A histidine sits in a loop at the middle of this binding site, with nonpolar side chains on either side and charged ones farther out. It belongs to the target, a short subunit dehydrogenase from Roseobacteraceae, of which the sequence below may be a single domain. The binder is a 67-residue miniprotein that meets it with its second and third helices.

Target: MTRLFGVSVFTGKVVLVSGAGHPLGRAMVRRLSGFGARIVAIDTEAQAMHRLAAHRPDRIEPLALDLTDPEACMILGESWGGEPLHLVYDFSALNAGKGGIGQVAARSDGLLTSIARGLRAGPGRAIVGLPDDEDGAVSGMLAAMVRQWNAALAPAKLHGVTISGATKHWTAARLTSSGDLMLALSHPVTRALAGGVVMKDGAWAEATGKDDDGGC

Starting binder: LPEVVRESKVDKGSQDFINQWRKVKIVYEVLRKKVSDDEVDEFLRDMIPIFKFDMRKKRRREEGLEE

Structures and outcomes alike are computed, so each verdict reflects a predicted interface and not a measured affinity. Each round makes one swap in the baseline, the best binder so far, and only a swap that comes out ahead is carried forward.

## Round 1: I26K

The binder's I26, in helix 2, rests against target G202. Swapping it for lysine leaves predicted affinity about the same. The binder shifts, and the lysine only grazes target W204, which suggests that the original contact contributes little.

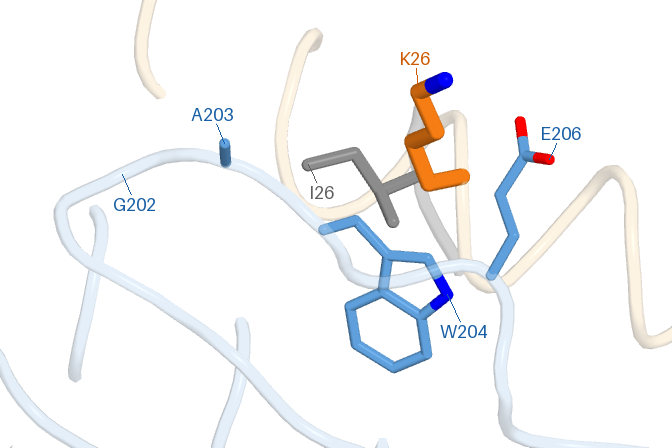
I26K, with the old side chain in gray, the new one in orange, and target residues including G202 and W204 in blue. Here and below, any dashes link polar atoms that lie close in one sampled model; the discussion ignores those that don't recur across predictions.

## Round 2: K34N

K34N shortens a helix 2 side chain that lies against target L193. The modelled interaction gets weaker. Asparagine still reaches L193, but the binder moves: its M47 leaves target H187, and its D54 nears the like charge of target D180. A new salt bridge from binder D46 to target R3 does not compensate. Lysine's long hydrocarbon stem may help hold the helix in place.

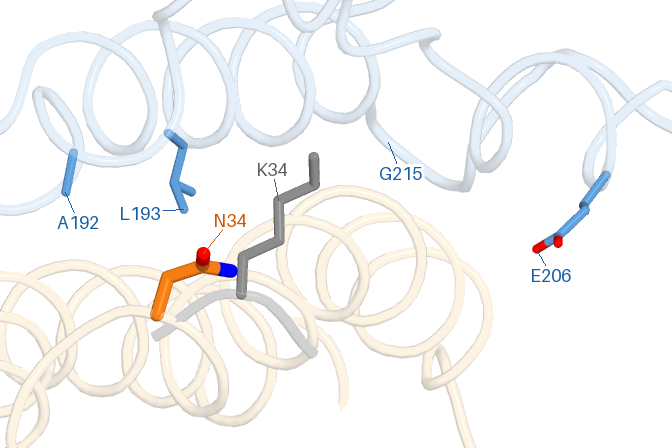
K34N beside target A192 and L193.

## Round 3: K23Q

In helix 2, K23 touches target S177, and a swap to glutamine removes its charge. The prediction is essentially unchanged. Glutamine keeps the contact despite a shift of the binder, so a positive charge seems unnecessary here.

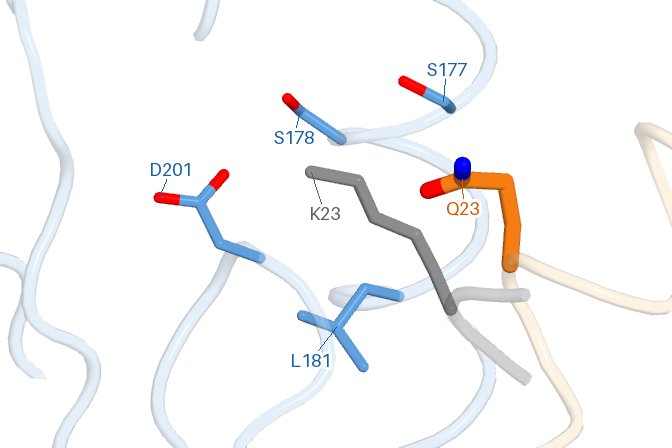
K23Q with target S177, S178 and L181.

## Round 4: F43V

The ring of F43, in helix 3, nestles among target A184, H187 (the central histidine), V189 and T190. With valine in its place, predicted affinity falls sharply. The binder can no longer be placed reliably, so there are no new contacts to interpret. A short, branched side chain probably leaves too much of this space empty.

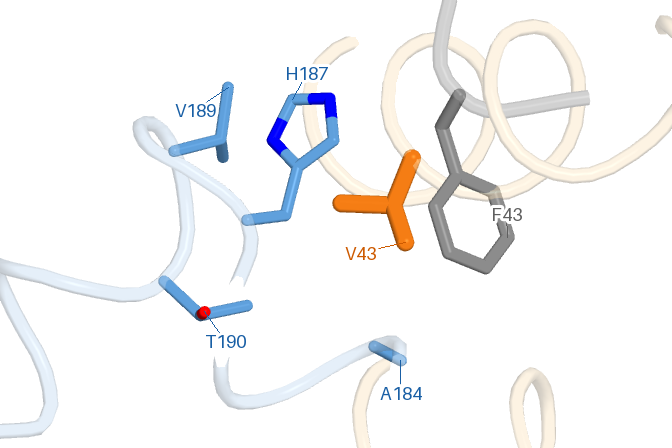
F43V among target A184, H187, V189 and T190.

## Round 5: L31V

L31V trims a helix 2 leucine that contacts target V189, T190 and L193. The variant comes out behind in the prediction. Valine retains only L193, and the binder shifts, bringing its K34 against target A192. Leucine's extra reach appears necessary to span this patch.

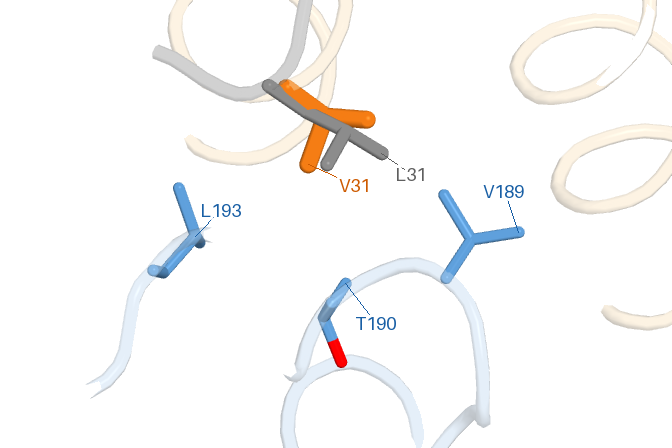
L31V facing target V189, T190 and L193.

## Round 6: D54W

D54, in helix 3, forms a salt bridge with target R31, and this round swaps it for tryptophan. The modelled interaction holds steady. The ring now lies against R31, while binder V24 meets target D180 and binder F53 meets target L4. The added packing may offset the lost charge pair.

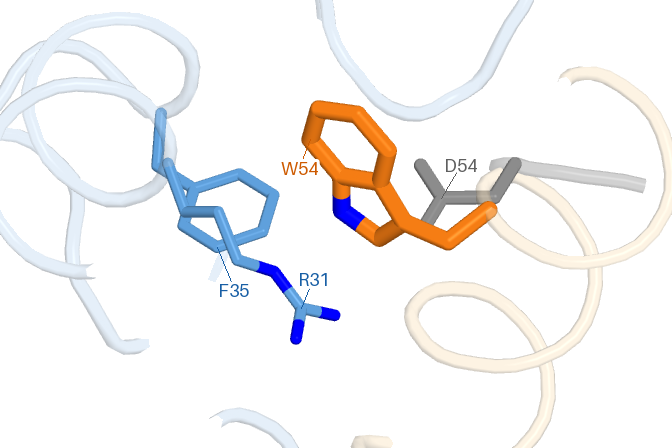
D54W near target R31 and F35.

## Round 7: F43L

F43L puts leucine where the binder's ring meets target A184, H187, V189 and T190. The swap is predicted to impair binding severely, and no dependable arrangement of the complex emerges. Taken with valine, this implies that nonpolar character alone is insufficient: the ring's size or flat shape probably matters.

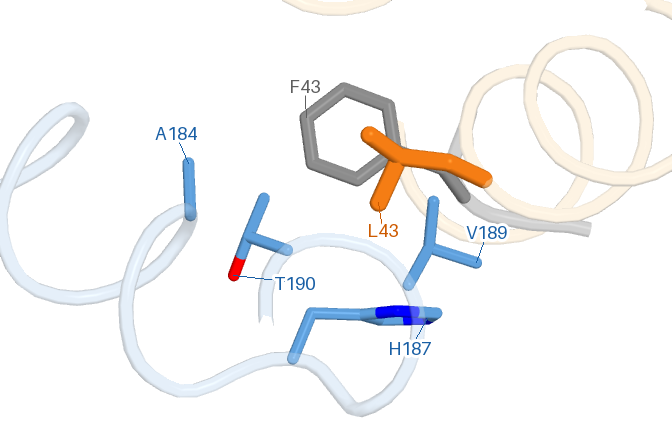
F43L surrounded by target A184, H187, V189 and T190.

## Round 8: I50V

I50, in helix 3, leans on target F10 and F35, and valine shortens it by one carbon. Predicted affinity rises, and I50V enters the baseline. Valine keeps both aromatic neighbors, adds target L183 and makes a backbone hydrogen bond to target R31. Helix 2 also gains contacts, including binder V27 with target L185, although binder M47 loses target A184. The smaller residue may let this particular binder settle more closely.

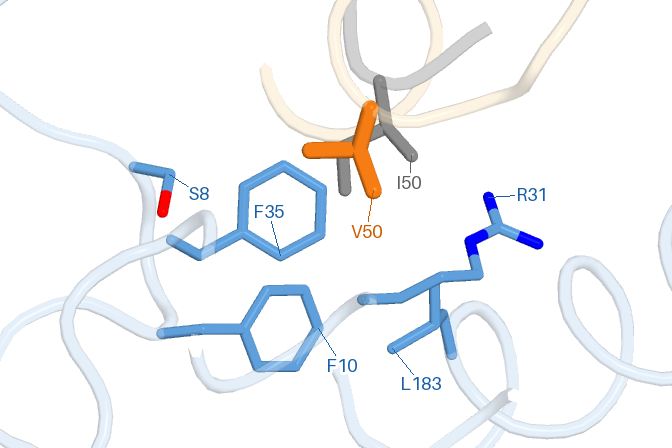
I50V with target F10, R31, F35 and L183.

## Round 9: P49A

P49A replaces a helix 3 proline that has no consistent contact with the target. The modelled interaction gets stronger, so P49A joins I50V. Alanine only brushes target V7, but binder F53 now meets V7, and binder V27 and M47 meet target A184. The helix 2 contacts gained in round 8 disappear. Proline lacks the backbone hydrogen that a helix uses for bonding, so the benefit plausibly comes from a more regular helix.

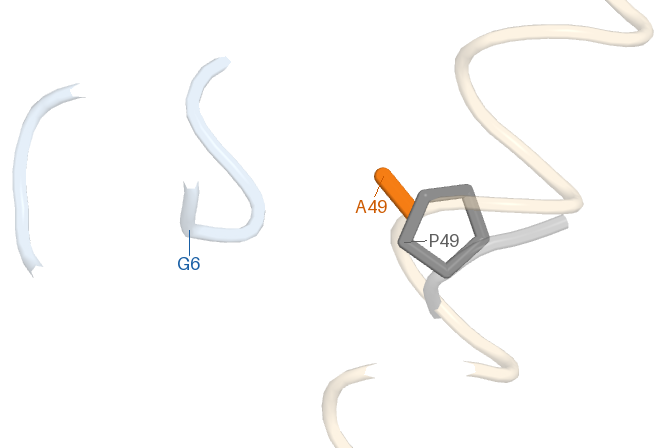
P49A near target G6.

## Round 10: Q20D

Q20, in helix 2, sits against target D180. Swapping it for aspartate lowers predicted affinity. The contact persists but now brings negative charges together, and binder D46 loses target V9. Repulsion is the likely cause.

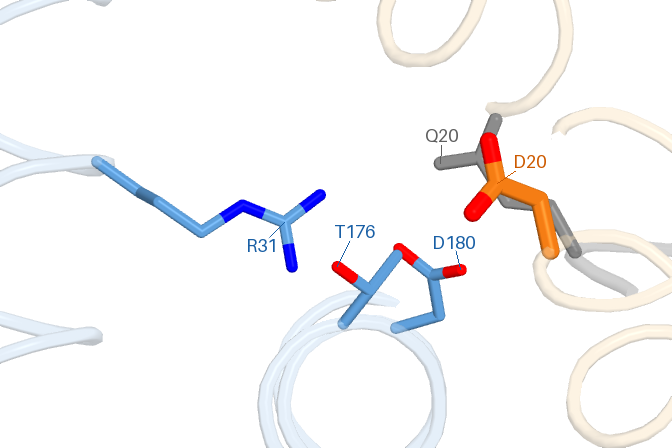
Q20D with target R31, T176 and D180.

## Round 11: K23R

K23R keeps the positive charge on the binder residue next to target S177. The variant comes out level in the prediction, and lysine stays. Arginine hydrogen bonds to S177 and also reaches target D180, but these additions bring no evident advantage.

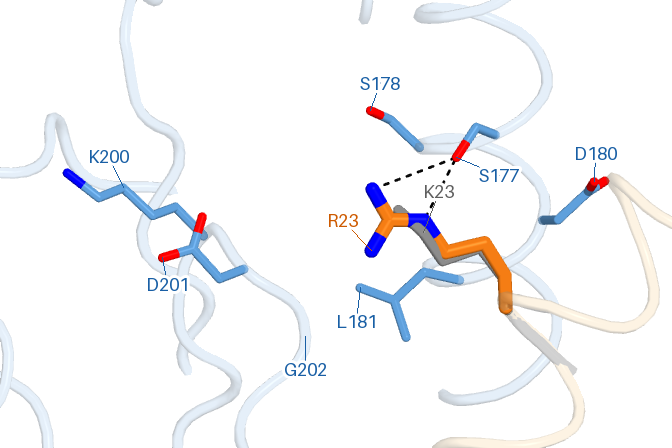
K23R alongside target S177, D180 and L181.

## Round 12: V30I

V30, in helix 2, touches target L193 and W204, and isoleucine enlarges it by one carbon. Predicted affinity hardly moves. Isoleucine keeps L193 and gives up W204, suggesting that the tryptophan contact is dispensable.

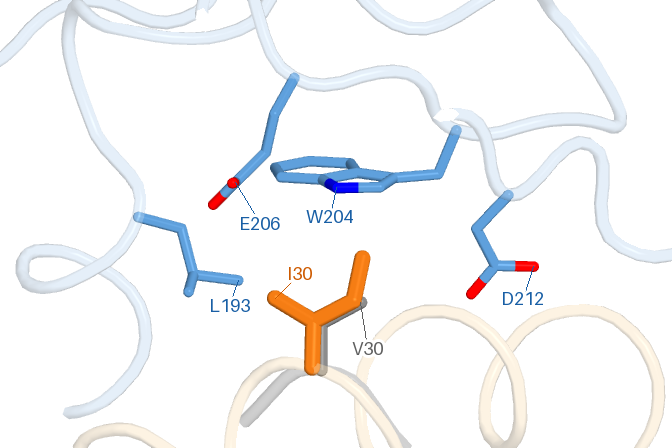
V30I beside target L193 and W204.

## Round 13: Q20F

Q20F replaces the binder glutamine lying against target D180 with phenylalanine. This is predicted to improve binding, and it joins P49A and I50V in the baseline. The ring still contacts D180. Binder V27 regains target L185, while binder V35 and F43 lose target V189 and T190, respectively. These changes do not clearly explain the gain, though a broad, uncharged ring may cover the surface better than glutamine without aspartate's repulsion.

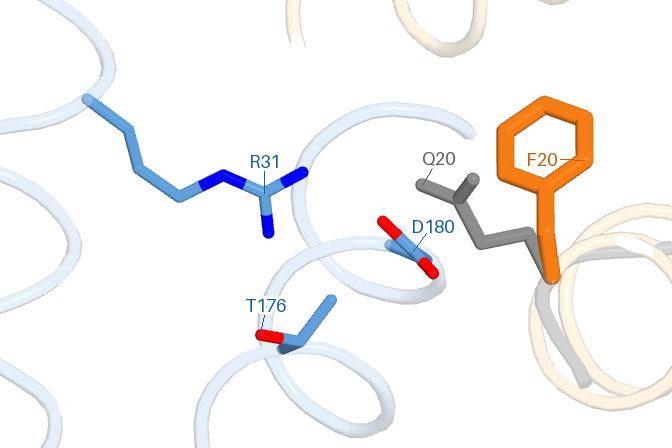
Q20F near target R31, T176 and D180.

## Round 14: V50I

V50I restores the binder's original isoleucine where valine now touches target F35. The modelled interaction is about as strong as before, so valine remains. Isoleucine contacts target V7 and L183 instead, and binder F43 trades target V189 for T190. Valine's earlier advantage apparently depends on the surrounding sequence, which now includes P49A and Q20F.

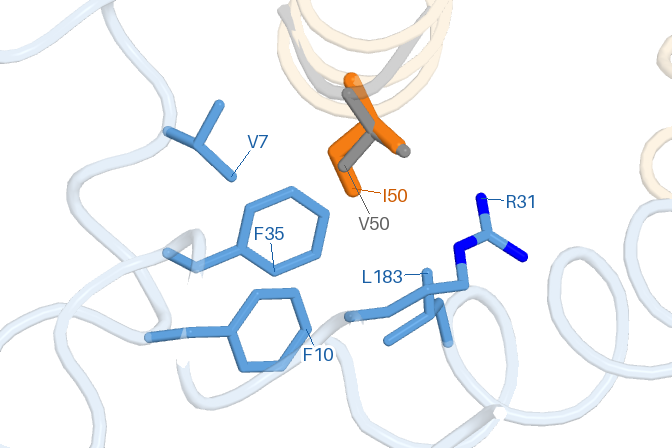
V50I among target V7, F10, F35 and L183.

## Round 15: A49H

The binder's A49 makes only glancing contact with target V7, and here it becomes histidine. Predicted binding is neither improved nor impaired, and alanine stays. Histidine sits more fully against V7, so the tie supports the idea that removing proline matters more than touching the target here.

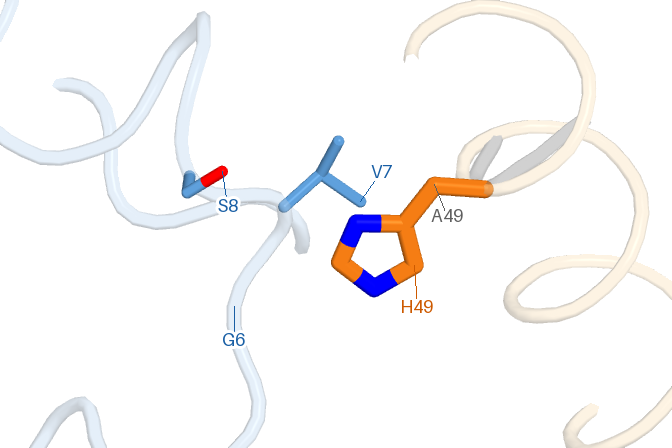
A49H next to target G6, V7 and S8.

## Round 16: V30Q

V30Q introduces a polar side chain where the binder's valine meets target L193 and W204. Predicted affinity stays much the same, and valine is retained. Like isoleucine, glutamine keeps only L193, so this position seems tolerant of changes in both size and polarity.

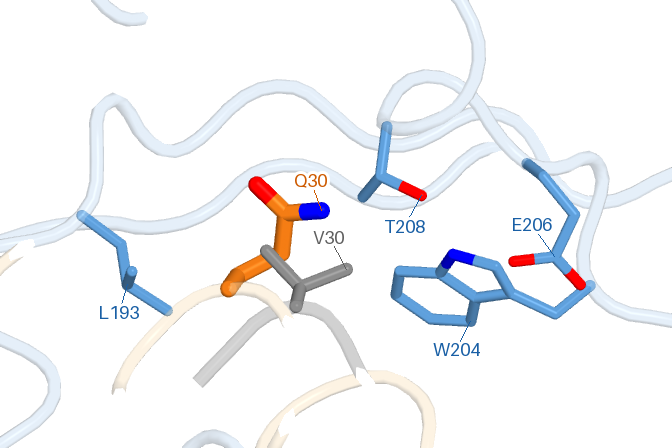
V30Q with target L193, W204 and E206.

## What the target wants

The best design carries Q20F, P49A and I50V. It comes out far ahead of the start in the prediction, with a confidently modelled interface.

Final binder: LPEVVRESKVDKGSQDFINFWRKVKIVYEVLRKKVSDDEVDEFLRDMIAVFKFDMRKKRRREEGLEE

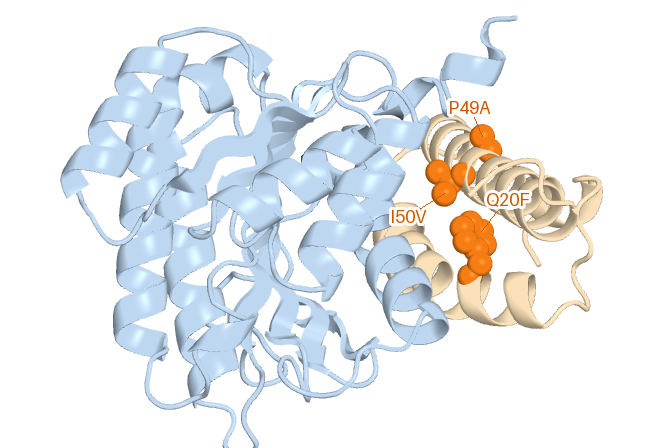
The whole final complex, with the target in pale blue, the binder in pale orange, and side chains that differ from the start as orange spheres.

The predictions favor a binder that covers the target's surface from A184 to L193 with side chains of sufficient size. Phenylalanine at binder position 43, against target H187, matters most among the positions tested. Leucine at 31 and lysine at 34 support it by reaching target L193. Binder D46 also hydrogen bonds to H187, though no swap tests its importance.

Around this core, the predictions favor phenylalanine at binder position 20, opposite target D180, and alanine or histidine in place of proline at 49. Position 50 suits a branched nonpolar residue, with valine and isoleucine about equal in the final setting. Positions 23, 26, 30 and 54 tolerate the swaps tried without benefiting from them.

The changes to avoid, by these predictions, are a smaller aliphatic residue at binder position 43, shorter side chains at 31 or 34, proline at 49, and a negative charge at 20 facing target D180.